# Shaping a minibinder for a tRNA-binding domain

The target is the tRNA-binding domain of the phenylalanine–tRNA ligase beta subunit from Prochlorococcus marinus: SKNVNGVVLGKVLSVLKHDGSDKLSICQVDIGTSKNLQIICGARNIKPNVYVYVATVGAKLNAVDLTIKRSEIRGVMSEGMICSLQELGLEDSSEGIEIIDEDLALKHELGTPVS

The starting binder has 66 residues: MRPEDMSPDELRRDIGDNIDDIIDVLREVEAKAGLEISPNTAVFKLAQMGDNPAAMREVIAARRRR

Predicted starting complex, target first:
Amino acid sequence: SKNVNGVVLGKVLSVLKHDGSDKLSICQVDIGTSKNLQIICGARNIKPNVYVYVATVGAKLNAVDLTIKRSEIRGVMSEGMICSLQELGLEDSSEGIEIIDEDLALKHELGTPVS
Amino acid sequence: MRPEDMSPDELRRDIGDNIDDIIDVLREVEAKAGLEISPNTAVFKLAQMGDNPAAMREVIAARRRR
Repeated sequence: SKNVNGVVLGKVLSVLKHDGSDKLSICQVDIGTSKNLQIICGARNIKPNVYVYVATVGAKLNAVDLTIKRSEIRGVMSEGMICSLQELGLEDSSEGIEIIDEDLALKHELGTPVS
Repeated sequence: MRPEDMSPDELRRDIGDNIDDIIDVLREVEAKAGLEISPNTAVFKLAQMGDNPAAMREVIAARRRR
């Protein structure tokens, strides 16, 4: 089944450590709109200047029983989720976010729905 | 203080203060229930728990039992 509705191509522009957490980062993410998204990420492989799958607010990630909502984590708002293949329903488990090959990503505009 | 005696604000503060540990706890709880989740998924599930005191008490209690 397809559970990637609301998931788009994005580019991570910056990654800052979330105050008071060793596991969380605050990311600015470009999804091809006029305003970048702020997204909290708990993956160890998060880094700037990578292309990623972004679940926007309202996306349903059925593989992990999660509907994406605007959320606040330790006082910082998160406007989406950077996804692994597990969250997209493409694998049973994943070690971290899926970093999309740059050559493949550049064939599409940011914000393009993924499938 | 026992999780049963904590207010919603106290529960949220305890989760926030111990966020790194509680991420691990939720992942362990979900894995025992048959769903292996990433730290990202755990973070979002924890964030969405903020309006569910019963769920917050469960993860706090599970952390304290470790």

The site consists mostly of loops and strands. The target offers hydrophobic side chains (Leu24, Val64, Leu66, Ile73, Met81), charged ones (Lys23, Lys69, Arg74, Glu87) and exposed backbone. The binder meets them mainly with its second and third helices.

All structures and binding outcomes here are computed predictions, not measurements. Mutations always refer to the binder, and each step starts from the best design so far.

## Step 1: Val43Ala

Binder Val43, in the third helix, rests against target Leu24 and Ile73. There is reason to expect that Val43Ala makes binding stronger, and it is carried forward.

Alanine only grazes those residues. A smaller side chain may let the helix settle more comfortably.

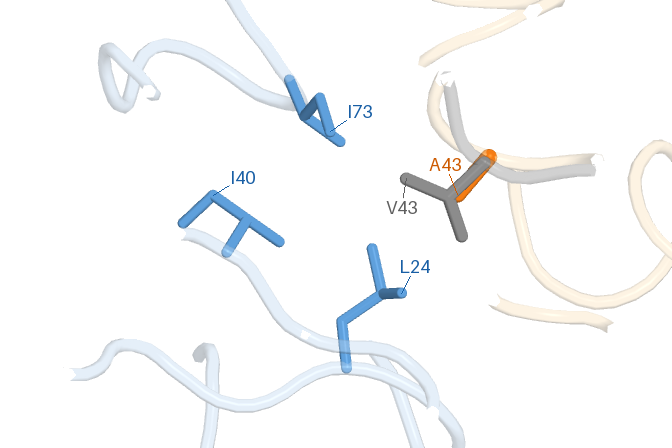
Val43Ala near target Leu24, Ile40 and Ile73, with the old side chain gray, the new one orange and target residues blue. Dashes in these pictures mark polar contacts in a single prediction; a bond that most other predictions lack is treated as absent in the text.

## Step 2: Val29Met + Pro39Asp

Binder Val29 has no lasting target contact, and Pro39 just brushes target Gly42. Adding this pair should make binding tighter, so both are kept.

Met29 also stays off the interface, while Asp39 forms a salt bridge with target Lys23. That charge pairing is the likelier cause, though neither mutation is tested alone.

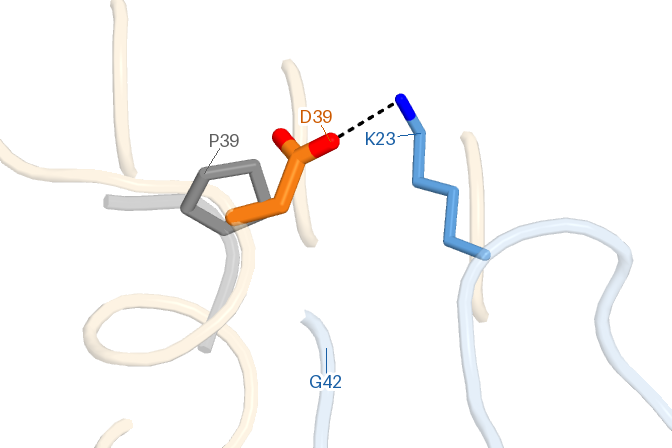
Pro39Asp beside target Lys23 and Gly42.

## Step 3: Asp39Thr + Asn40Gln + Ala47Met

Binder Asp39 pairs with target Lys23, and Ala47 touches target Ile73. Binder Asn40 hydrogen-bonds to the target's Glu87 and the backbone of its Gly42 and Ile82. The combination is expected to lower affinity greatly and is dropped.

Thr39 loses the salt bridge and Gln40 the hydrogen bonds. Met47 reaches target Ile40 and Ser78, apparently too little compensation for the lost polar contacts.

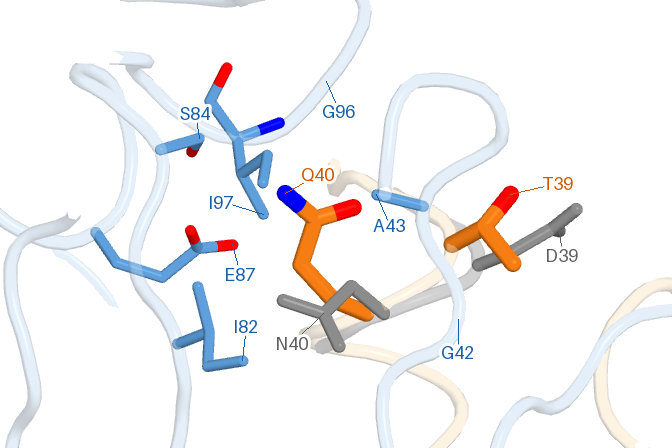
Asn40Gln and Asp39Thr near target Gly42, Ile82 and Glu87.

## Step 4: Ala47Arg

Binder Ala47 lies against target Ile73. With arginine here, the predicted direction of binding is downward, so alanine stays.

Arg47 keeps that contact and hydrogen-bonds to the backbone of target Ile40. Placing a long, charged side chain among isoleucines may cost more than the bond returns.

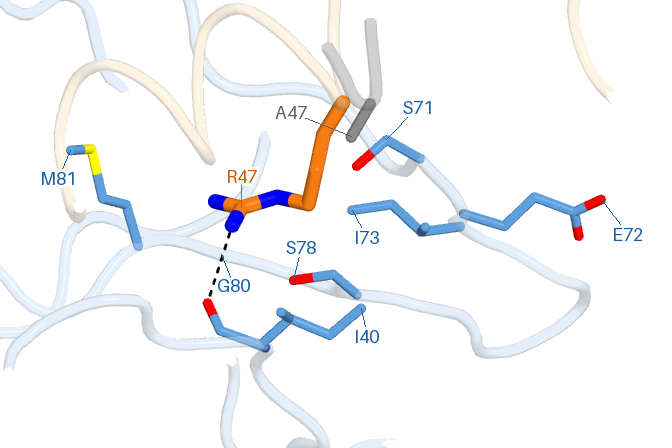
Ala47Arg near target Ile40 and Ile73.

## Step 5: Asp17Trp + Leu35Ala + Lys45Ser

Binder Asp17 forms a salt bridge with target Arg74, and Leu35 skims target Ala63 and Val64. Binder Lys45 bonds to the target backbone at Val64 and Asp65 and leans on target Leu66. According to the prediction, this variant binds worse than the best design so far.

Trp17 lies against target Arg74 without pairing charges, Ala35 loses touch, and Ser45 seems too short to reach the backbone. Any of these could contribute.

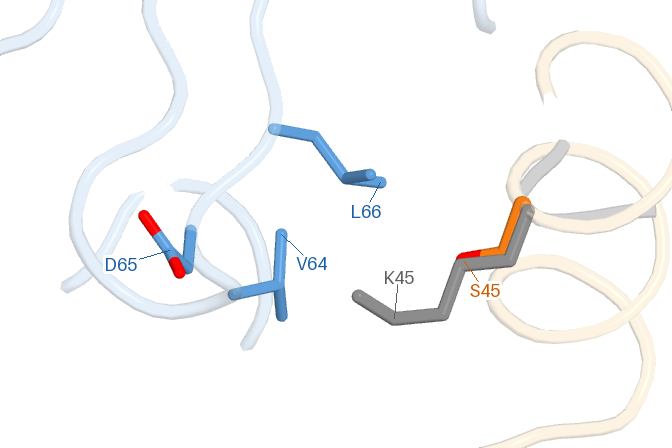
Lys45Ser beside target Val64, Asp65 and Leu66.

## Step 6: Asp17Glu

This mutation lengthens the acid paired with target Arg74. The predicted strength of binding persists, and aspartate is retained.

Glu17 hardly meets the arginine, suggesting that this salt bridge contributes little.

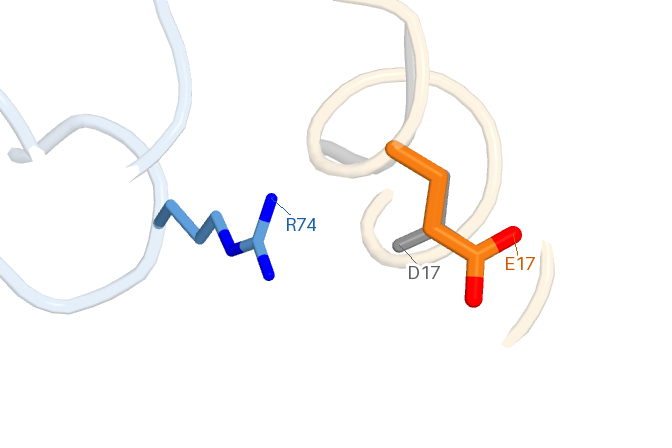
Asp17Glu beside target Arg74.

## Step 7: Ile23Val + Ser38Ala + Phe44Pro

Binder Ile23 touches target Lys23 and Leu24, while binder Ser38 hydrogen-bonds to target Glu87. Binder Phe44 covers target Ile40, Gly80 and Met81. There is reason to expect that these mutations make binding much weaker.

Val23 keeps its partners, Ala38 loses the hydrogen bond, and Pro44 meets target Leu66 and Met81. Proline lacks a backbone NH and may distort the helix, but its effect is not isolated.

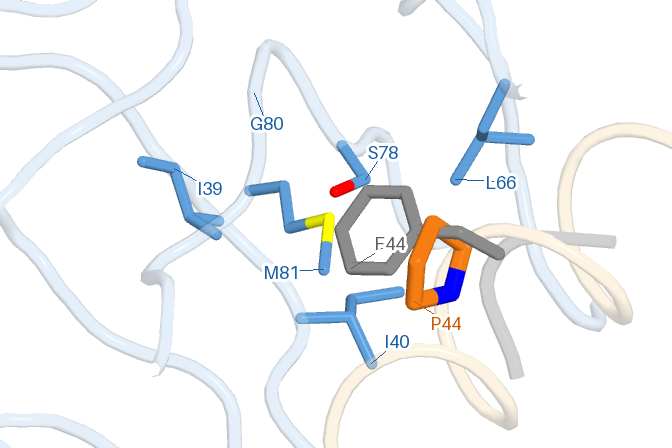
Phe44Pro near target Ile40, Leu66 and Met81.

## Step 8: Asn40Phe

The amide of binder Asn40 bonds to target Gly42, Ile82 and Glu87. Putting phenylalanine here should make binding far weaker.

The ring contacts target Gly42, Ala43, Met81, Glu87 and Gly96 but makes none of those bonds. Packing appears to be a poor substitute in this polar pocket.

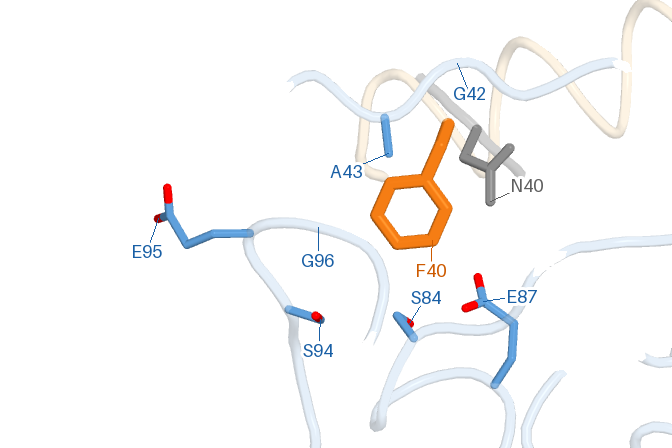
Asn40Phe among target Gly42, Ala43, Glu87 and Gly96.

## Step 9: Asn40Gln

This mutation extends the same hydrogen-bonding side chain by one methylene. Asn40Gln is expected to lower affinity sharply.

Gln40 bonds to the backbone of target Ala43 and Ile82 but gives up the bonds to target Gly42 and Glu87. The amide's exact placement seems to matter, which could also explain step 3.

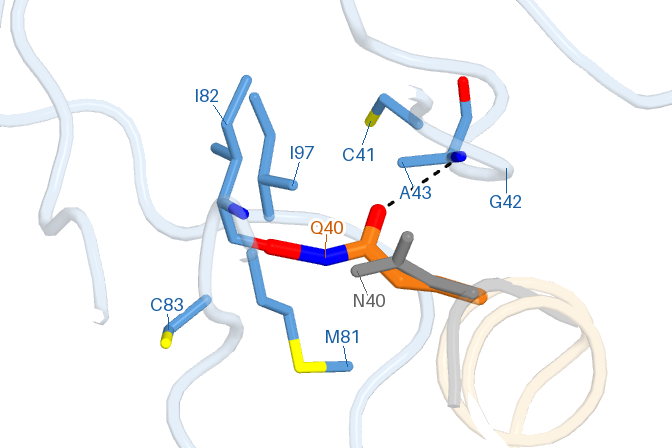
Asn40Gln near target Gly42, Ala43 and Ile82.

## Step 10: Asn40Val + Gln48Lys

Binder Asn40 holds its polar network, and Gln48 bonds to the backbone of target Thr67 and Lys69. With both replaced, predicted binding heads steeply downward.

Val40 rests on target Gly42, Ala43 and Met81, and binder Lys48 on target Lys69. Neither keeps its hydrogen bonds. Given steps 8 and 9, losing asparagine is probably sufficient.

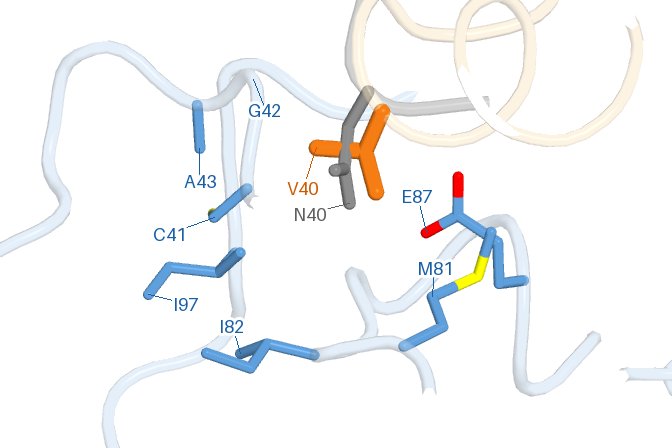
Asn40Val near target Gly42, Ala43 and Met81.

## Step 11: Glu10Gln + Ala43Gly + Phe44Thr

Binder Glu10 has no regular partner, Ala43 touches target Leu24, and Phe44 covers target Ile40, Gly80 and Met81. According to the prediction, this variant binds better than the best design so far, and all three mutations are carried forward.

Gln10 stays clear, Gly43 grazes target Leu24 and Ile73, and Thr44 sits on target Leu66 and Met81. Binder Asn40 and Gln48 gain contacts with target Ala43 and Ile68, respectively. Less bulk may seat the helix better, though no single mutation can be credited.

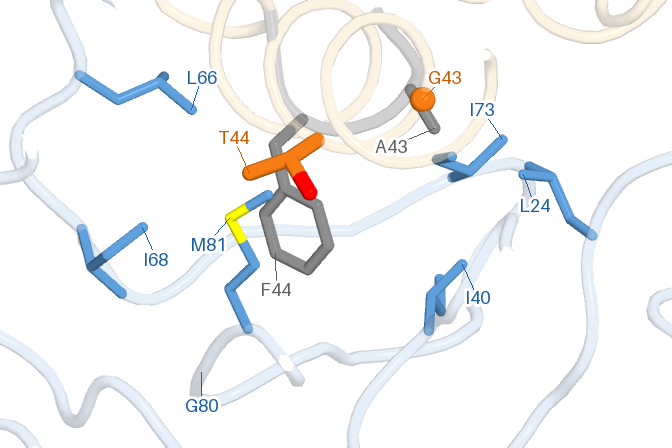
Phe44Thr and Ala43Gly near target Leu24, Leu66, Ile73 and Met81.

## Step 12: Leu46Pro

Binder Leu46 leans on target Ile73 from within the third helix. For Leu46Pro, the predicted strength of binding shrinks drastically.

The variant cannot be placed reliably on the target, so its contacts are unknown. Disruption of the helix by proline is a plausible cause.

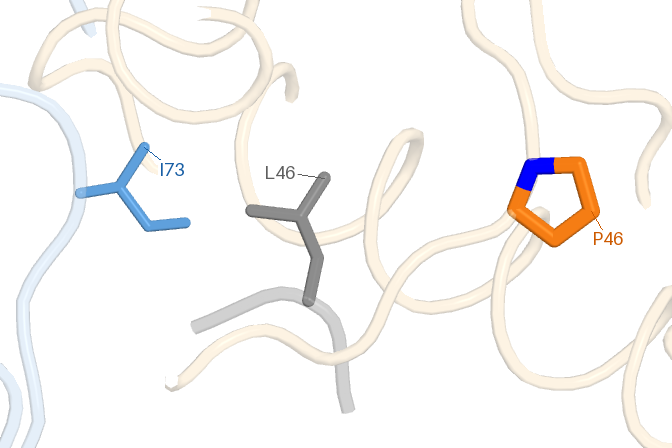
Leu46Pro near target Ile73, with the variant superimposed on the earlier design's pose.

## Step 13: Asp20Pro + Gly43Trp + Gln48Asn

Binder Asp20 bonds to target Ser21 and the backbone of target Asp22. Binder Gly43 skims target Leu24 and Ile73, and Gln48 bonds to target Thr67 and Lys69. There is reason to expect much weaker binding from this combination.

Pro20 loses its hydrogen bonds, and Asn48 loses those to target Lys69. Trp43 presses against target Leu24, Ile40 and Ile73, while binder Asn40 loses its bond to target Glu87. Both the added bulk and the missing bonds may contribute.

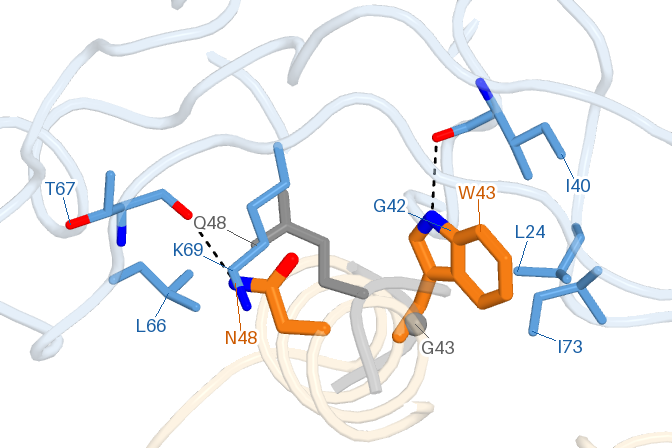
Gln48Asn and Gly43Trp near target Leu24, Ile40, Thr67, Lys69 and Ile73.

## Step 14: Gln48Glu

Binder Gln48 touches target Ile68 and bonds to the backbone on either side. Introducing glutamate should make binding no different, and glutamine stays.

Glu48 loses the bond to target Thr67 but keeps its contacts with target Ile68 and Lys69, which apparently suffice.

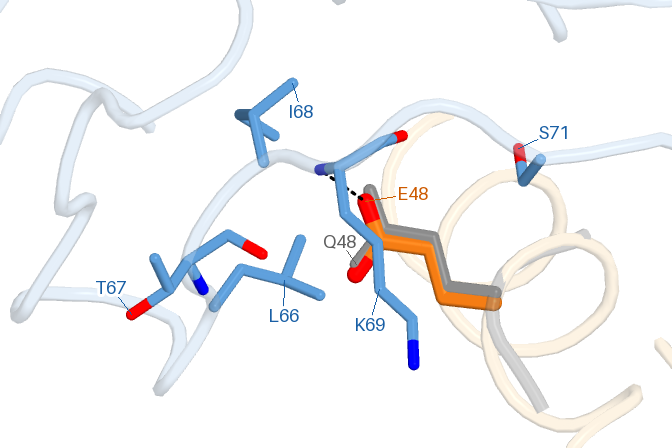
Gln48Glu alongside target Thr67, Ile68 and Lys69.

## Step 15: Leu46Trp

Binder Leu46 contacts target Ile73. Leu46Trp is expected to leave affinity intact and is not adopted.

Trp46 also reaches target Leu24, while binder Ile19 loses contact with target Ile73 and Arg74. Gains and losses may cancel at a position that has room for bulk.

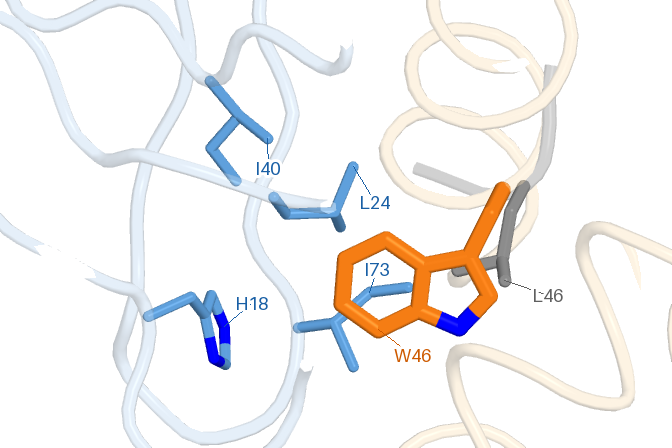
Leu46Trp near target Leu24 and Ile73.

## Step 16: Asp17Gln

This mutation removes the charge paired with target Arg74. Predicted binding moves in neither direction, and aspartate remains.

Gln17 makes no lasting contact, again suggesting that the salt bridge is dispensable.

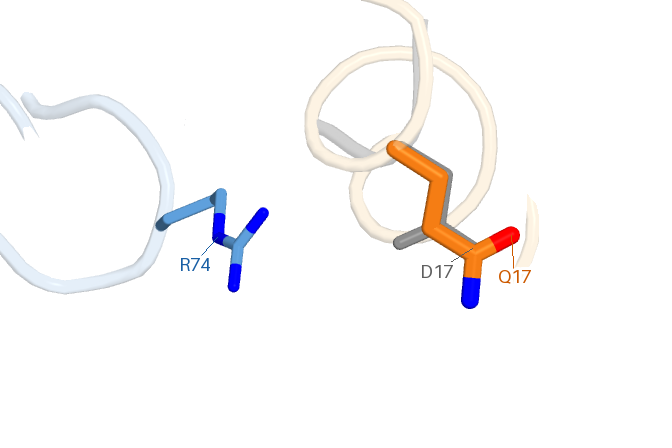
Asp17Gln beside target Arg74.

## What the target wants

The overall best design carries Glu10Gln + Val29Met + Pro39Asp + Val43Gly + Phe44Thr. It is predicted to bind far better than the start, with a confidently modelled interface.

Its sequence is: MRPEDMSPDQLRRDIGDNIDDIIDVLREMEAKAGLEISDNTAGTKLAQMGDNPAAMREVIAARRRR

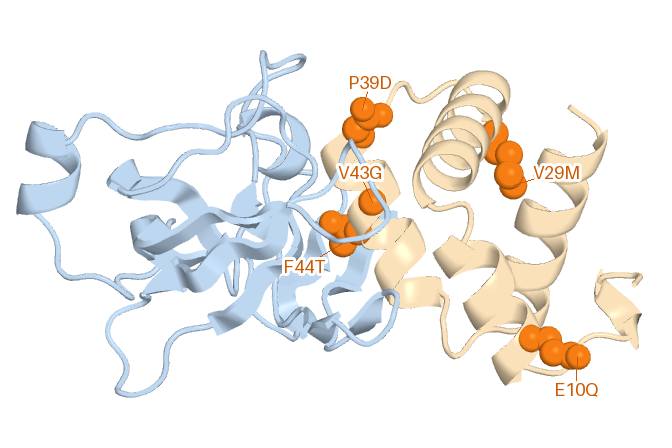
The final complex, with the target pale blue, the binder pale orange and side chains that differ from the start as orange spheres.

The predictions most clearly favor asparagine at binder position 40, bonded to target Gly42, Ile82 and Glu87. Even glutamine substitutes poorly. The favored designs also pair binder Asp24 and Asp39 with target Lys23 and keep hydrogen bonds from binder Asp20, Ser38 and Lys45, although none of these is tested alone.

Along the binder's third helix, the predictions favor small residues: alanine over valine at 43, then glycine there with threonine at 44, and alanine at 47. Position 46 accepts hydrophobic leucine or tryptophan, and 48 accepts glutamine or glutamate. They argue against proline within this helix, bulk at 43, arginine at 47, and trading the hydrogen bonds of binder Asn40 for extra packing.